Student: The target is a bacterial cold shock domain-containing protein, possibly just one domain of it, and the binder is a 72-residue minibinder.

Target sequence: MSERLTGLVRWFSPRRGYGFIQLPEGEDVFVHFSEIRGDGFKTLYEGEEVEFSVKDAPKGLQAVDVVRLNIYAPPYEPES

Starting binder: QNYSISDRQFEAMADYFIDAVREDPERRREYRQMFREIYEDAIRDGLGVSRRVAESSYRAVEKAVEEAERQQ

Co-folded model of the target and the binder:
């Protein structure tokens, strides 16, 4: 069974449908929108906390079954 | 705002699509097209990945599609 990890979204492009999750002590983990659990337009926000499983592939880590943990706290952007 | 993808990250991405096209025949063409768009972005905008790695990754996904279709 896959173990669950928690990480912060480094960035995610909703237009392109992919991004990367930062682990506390590890490499960035690739995430594709199809792995995001939920209905509607699947997206993640920079800095958002997510829970996911990791599939170790020959060329790197892949996120599986990604669950958003902070759906009520969208990323804050300072005034430019 | 500008996303940067390292060679290693791009290869991990390619591995995801290789597995996807192999394991999901119903969505194989959809996954193939998704990765093609990622590859085109890498070539046009320089996402941080080297052209060599982007090209080799693209060929690997296409080869996986061809192999999977031959087994149909």
């Amino acid at each position: 069974m896959s173990e669950r990890l928690t990480g912060l979204v480094r960035w995610f492009s909703p237009r392109r449908g992919y991004g990367f999750i930062q682990l506390p002590e590890g490499e960035d983990v690739f995430v594709h929108f199809s792995e995001i659990r939920g209905d509607g337009f699947k997206t993640l926000y920079e800095g958002e906390e997510v829970e996911f499983s990791v599939k170790d592939a020959p060329k790197g880590l892949q996120a599986v079954d990604v669950v958003r943990l902070n759906i009520y706290a969208p990323p804050y952007e300072p005034e430019s | 705002q500008n996303y940067s993808i390292s060679d290693r990250q791009f290869e991990a991405m390619a591995d995801y699509f290789i597995d996807a096209v192999r394991e999901d025949p119903e969505r194989r063409r959809e996954y193939r097209q998704m990765f093609r768009e990622i590859y085109e972005d890498a070539i046009r905008d320089g996402l941080g990945v080297s052209r060599r790695v982007a090209e080799s990754s693209y060929r690997a996904v296409e080869k996986a599609v061809e192999e999977a279709e031959r087994q149909q």

Where do they meet?

Tutor: Mainly on the target's strands, where aromatic W11, Y18, F20, F30 and H32 lie, flanked by loops carrying R16 and K59. The binder presents its opening loop and first two helices. All structures and binding effects here are computed, not measured.

Student: Take the best design so far as the baseline. Is binder edit Y31→V harmful or helpful to the complex?

Tutor: Neither; it is predicted to be roughly neutral. Y31, in helix 2, only grazes target H32 and S34, and the smaller valine makes no lasting contact. The ring seems to contribute little. The starting design remains the baseline.

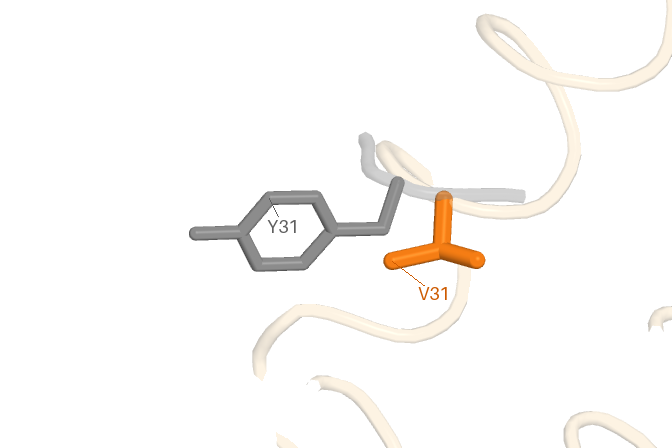
Y31→V with the old binder laid onto the new pose, old side chain gray and new orange; target residues, blue in close-ups, are too distant to appear here. Only one of the repeated predictions is pictured each time, with dashes for its possible hydrogen bonds; some don't hold up in repeat predictions, and the text doesn't count them.

Student: What's the effect of Q9→E on binding?

Tutor: Neutral, by prediction, so Q9 stays. From helix 1, it rests against target F20 and hydrogen-bonds to D28. A glutamate might repel that aspartate, but this mutant cannot be placed reliably, so its contacts offer no explanation.

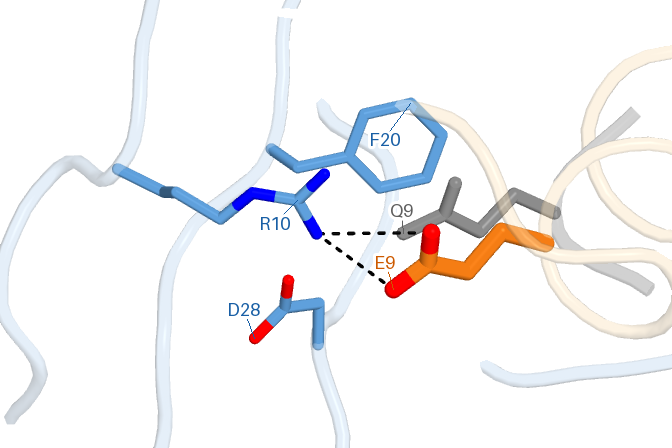
Q9→E with target R10, F20 and D28.

Student: Does the D15→Q mutant gain or lose affinity compared with the baseline?

Tutor: Neither; predicted affinity is conserved. D15, in helix 1, lies against target K59 and hydrogen-bonds to its backbone, whereas glutamine merely brushes Q62. Binder A12 gains a backbone hydrogen bond to target Q62, while binder Q9 loses its bond to D28. These changes may offset each other, and the edit is dropped.

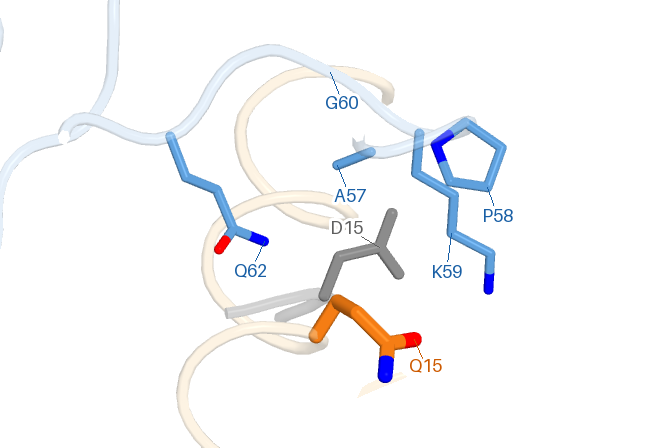
D15→Q with target A57, P58, K59, G60 and Q62.

Student: How would you classify R8→E: enhancing, neutral or detrimental?

Tutor: Neutral for computed affinity, so R8 stays. This helix 1 arginine forms a salt bridge with target E27. The mutant's placement is uncertain, but tolerating a charge reversal suggests that the bridge is dispensable.

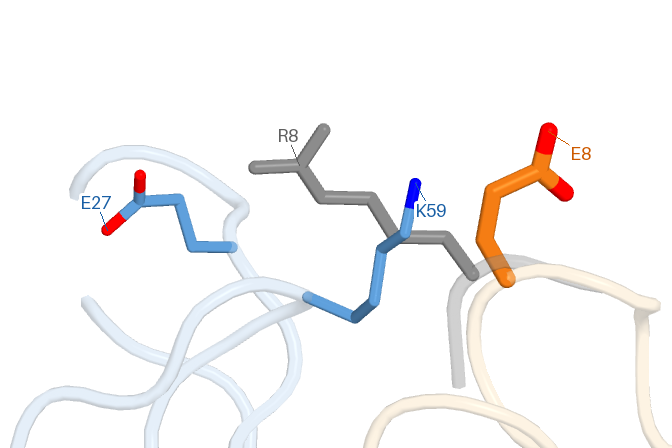
R8→E with target E27 and K59.

Student: Is the mutant combining Q9→M, E11→D and A12→V a stronger binder than the baseline?

Tutor: No, it is modelled as equivalent and is not kept. All three sit in helix 1. M9 still touches target F20 but cannot keep the hydrogen bond to D28. D11 adds a salt bridge to target K59. Where A12 only skims the target, V12 settles against F30, K59 and G60 and makes a backbone hydrogen bond to Q62. Meanwhile, binder M13 leaves target F20, and binder M34 leaves H32. Gains and losses may balance.

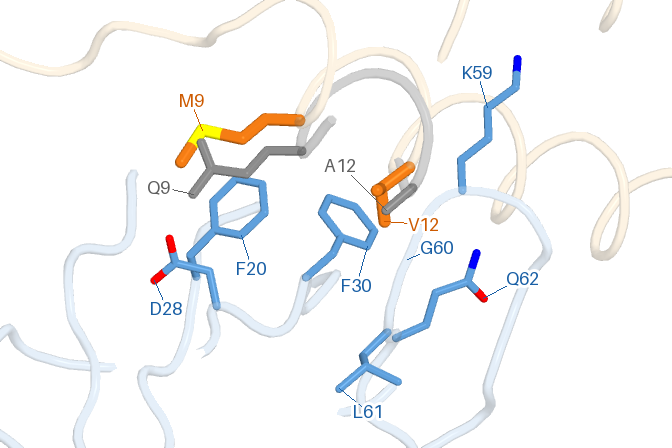
A12→V and Q9→M with target F20, D28, F30, K59, G60 and Q62.

Student: Would Y3→E, E11→D and F17→W together improve, impair or maintain binding?

Tutor: They are expected to maintain it. In the opening loop, E3 keeps tyrosine's contact with target W11 and adds a salt bridge to R16. In helix 1, D11 adds one to target K59, and W17 meets target H32 as phenylalanine does. Binder M13 loses target F20. Exposed charge pairs may gain little because water competes for them. The baseline stands.

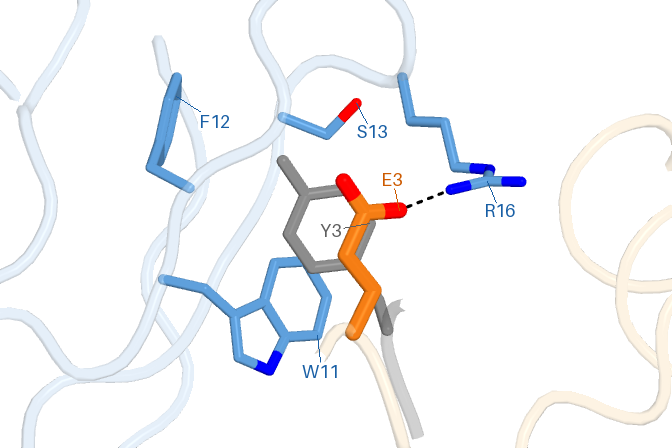
Y3→E with target W11, F12, S13 and R16.

Student: Is I5→Y harmful or helpful?

Tutor: Harmful, in the prediction, so I5 stays. This loop isoleucine nestles against target W11 and Y18. A longer, polar-tipped ring may fit poorly there, though without a dependable structure for the mutant that remains a guess.

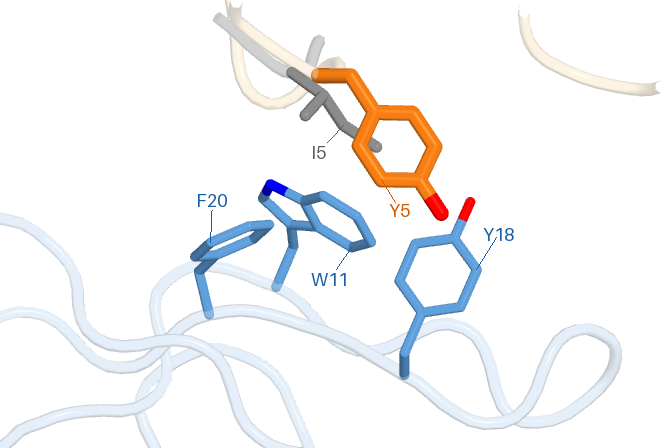
I5→Y, laid onto the baseline's pose, with target W11, Y18 and F20.

Student: What does A12→G do to binding?

Tutor: Neutral is the prediction. Alanine and glycine both make only glancing contact with target K59, G60 and Q62, so the methyl group apparently adds little. The edit is not carried forward.

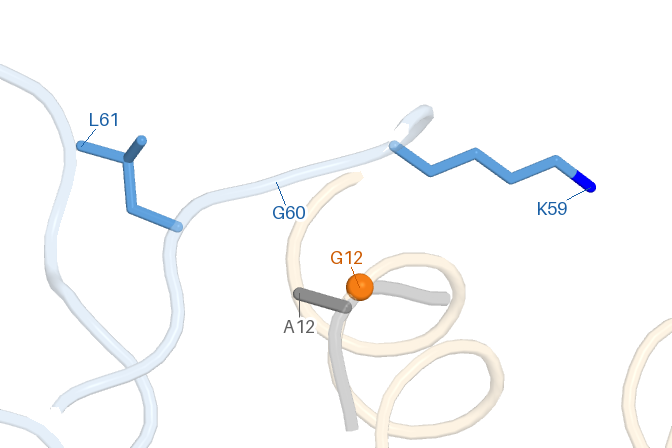
A12→G with target K59, G60 and L61.

Student: Does E11→Q gain or lose affinity?

Tutor: Neither; computed affinity holds, and E11 stays. Both side chains lie against target K59, which suggests that this contact does not need a negative charge.

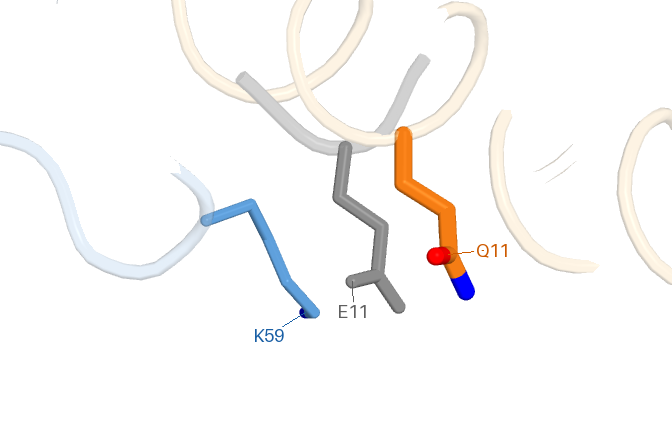
E11→Q with target K59.

Student: Is Y16→F enhancing, neutral or detrimental?

Tutor: Enhancing, by a large predicted margin, and this mutant becomes the baseline. Y16, in helix 1, contacts target F30, H32, E35 and Q62 and hydrogen-bonds to S34 and E35. Phenylalanine keeps F30, H32 and Q62 but gives up those bonds. Binder M13 also loses target F20, and binder M34 loses H32. Lost contacts alone don't explain the gain. Perhaps the hydroxyl's bonds fail to repay the cost of shedding water, or the ring sits better without them.

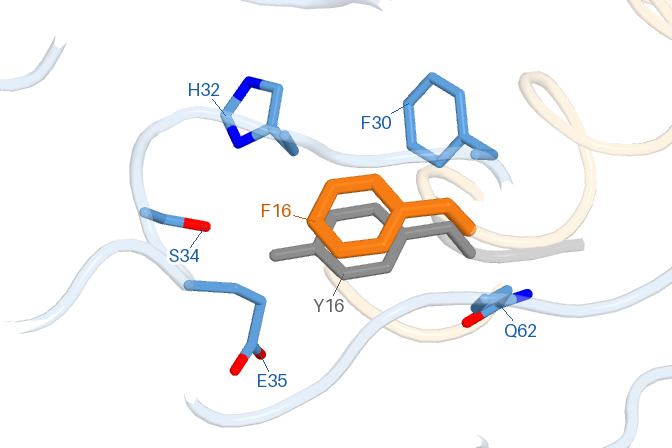
Y16→F with target F30, H32, S34, E35 and Q62.

Student: Do F17→Y, A20→R and A60→E together make a stronger binder than that baseline?

Tutor: No, it is predicted to be weaker and is set aside. Y17 keeps the contact with target H32 and adds a hydrogen bond. Neither alanine touches the target steadily, whereas R20, in helix 1, hydrogen-bonds to S34 and forms a salt bridge with E35, and E60, in helix 3, grazes K59. Binder M13 regains target F20, while binder Y3 loses S13. These contacts don't account for the decline, and no single edit can be blamed.

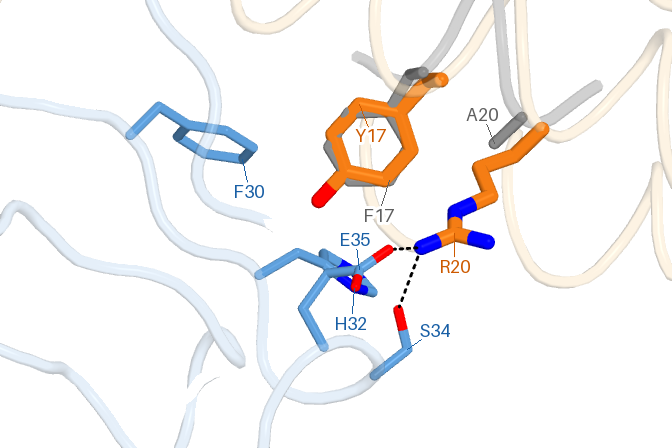
F17→Y and A20→R with target F30, H32, S34 and E35.

Student: Would you expect D41→Q to improve, impair or maintain binding?

Tutor: It likely impairs it, with a large predicted loss, so D41 stays. This helix 2 aspartate forms a salt bridge with target R16, while glutamine offers only a hydrogen bond. Binder E37 also loses its bridge to R16, and binder F17 comes away from target H32. Negative charge here may anchor the helix and help position the rest.

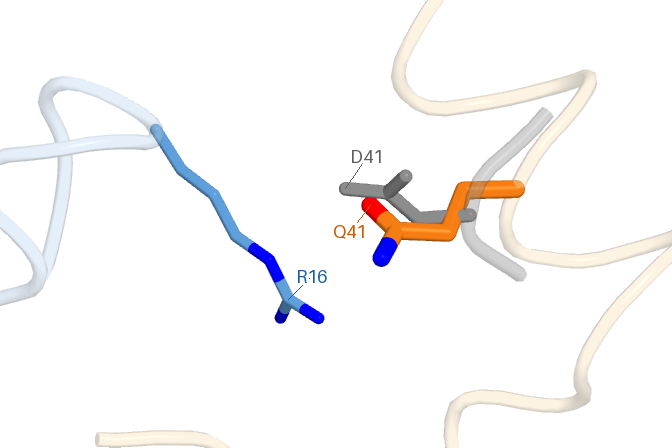
D41→Q with target R16.

Student: Does V65→A help or harm the complex?

Tutor: Neither; it is modelled as roughly neutral. Neither side chain makes sustained target contact from this spot in helix 3, which plausibly explains the tolerance. The baseline is unchanged.

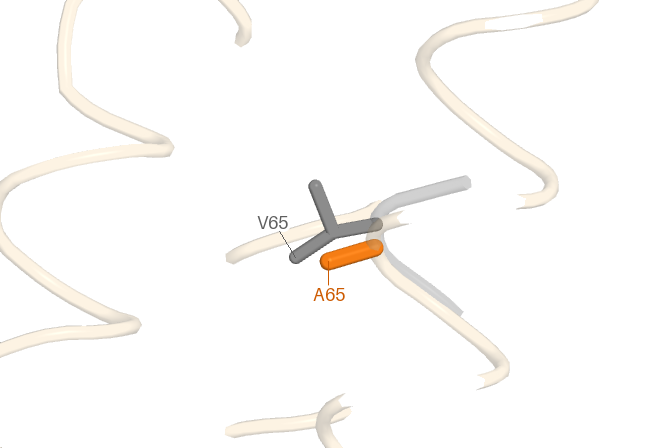
V65→A, with no target residue near enough to draw.

Student: What's the effect of A12→T?

Tutor: Positive, and the predicted gain is large. Alanine hardly reaches the target, but threonine presses against G60 and hydrogen-bonds to the K59 backbone. Binder R8 loses its salt bridge with target E27. A small side chain able to donate a hydrogen bond seems to suit this target loop. Valine is an imperfect comparison, since it comes with other edits on another baseline. T12 joins F16 in the baseline.

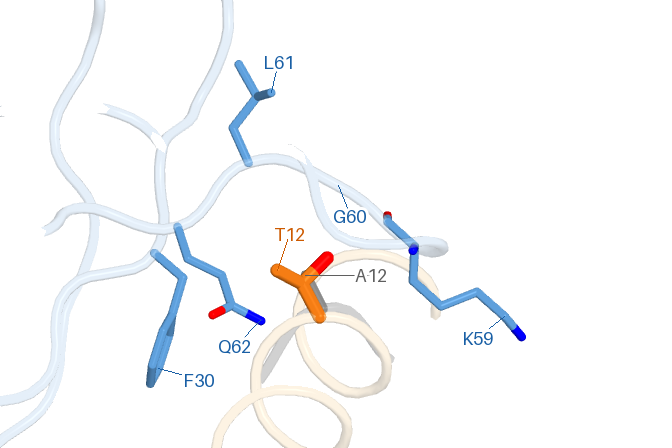
A12→T with target F30, K59, G60, L61 and Q62.

Student: Does the mutant with M13→I, D15→E and F17→Y gain or lose affinity?

Tutor: It gains predicted affinity, and all three helix 1 edits are kept. I13 adds target F20 to methionine's contacts with Y18 and F30. The longer E15 keeps its hold on target K59, including the backbone hydrogen bond, and reaches A57 and P58. Y17 adds a hydrogen bond to target H32. Binder T12 now touches target F30, while binder Y3 loses S13. Fuller packing may explain the gain, but the credit cannot be divided.

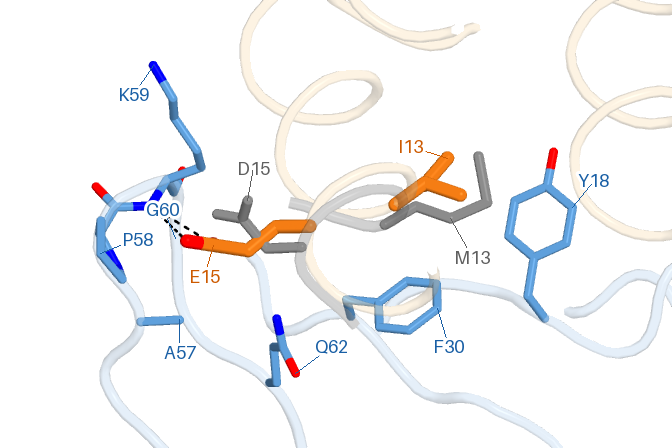
D15→E and M13→I with target Y18, F30, A57, P58 and K59.

Student: How would you classify Y3→F, I13→L and E15→L together?

Tutor: Detrimental, with a large predicted drop, so none is kept. F3 still meets target W11, but L13 loses F20. L15 retains target P58 and K59 while losing A57 and the backbone hydrogen bond. Binder I5 shifts from target W11 to F20, binder T12 leaves G60, and binder E37 loses its bridge to R16. The interface seems broadly disturbed, though no edit is isolated as the cause.

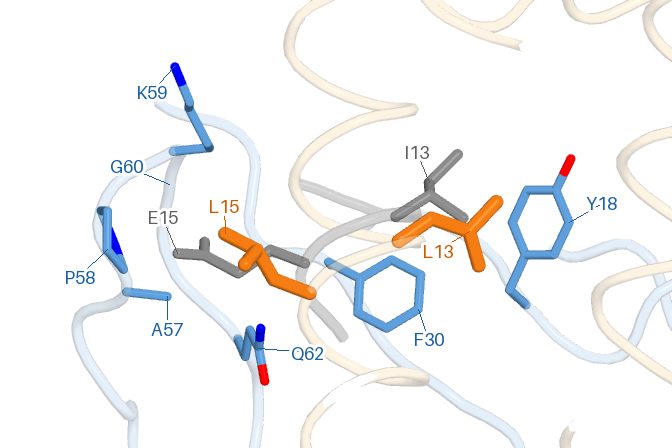
E15→L and I13→L with target Y18, F30, A57, P58 and K59.

Student: Which design comes out best overall?

Tutor: The one carrying A12→T, M13→I, D15→E, Y16→F and F17→Y. It is predicted to bind far better than the start, with a confidently modelled interface.

Final binder: QNYSISDRQFETIAEFYIDAVREDPERRREYRQMFREIYEDAIRDGLGVSRRVAESSYRAVEKAVEEAERQQ

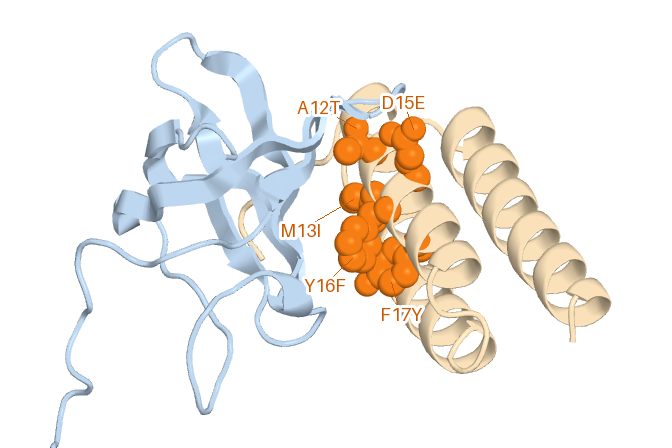
The whole final complex, target pale blue and binder pale orange, with side chains that differ from the start as orange spheres.

Student: What does this target want from a binder?

Tutor: The predictions favor hydrophobic cover for its aromatic face. Binder I5 meets target W11 and Y18, binder I13 spans Y18, F20 and F30, and binder F16 lies on F30, H32 and Q62. Around that patch, they favor specific polar partners: binder T12 and E15 for the target's K59 backbone, and acidic D41, alongside E37, for target R16.

Single edits support I5, T12, F16 and D41 most directly. I13, E15 and Y17 are favored only as a group, and Y17, which hydrogen-bonds to target H32, also appears in a mutant predicted to be weaker.

The predictions argue against tyrosine at binder positions 5 and 16, removing the charge at 41, and combining F3, L13 and L15. Mutants with extra salt bridges show no predicted benefit, so favor a close fit on the aromatic face while preserving the bonds to target R16 and the K59 backbone.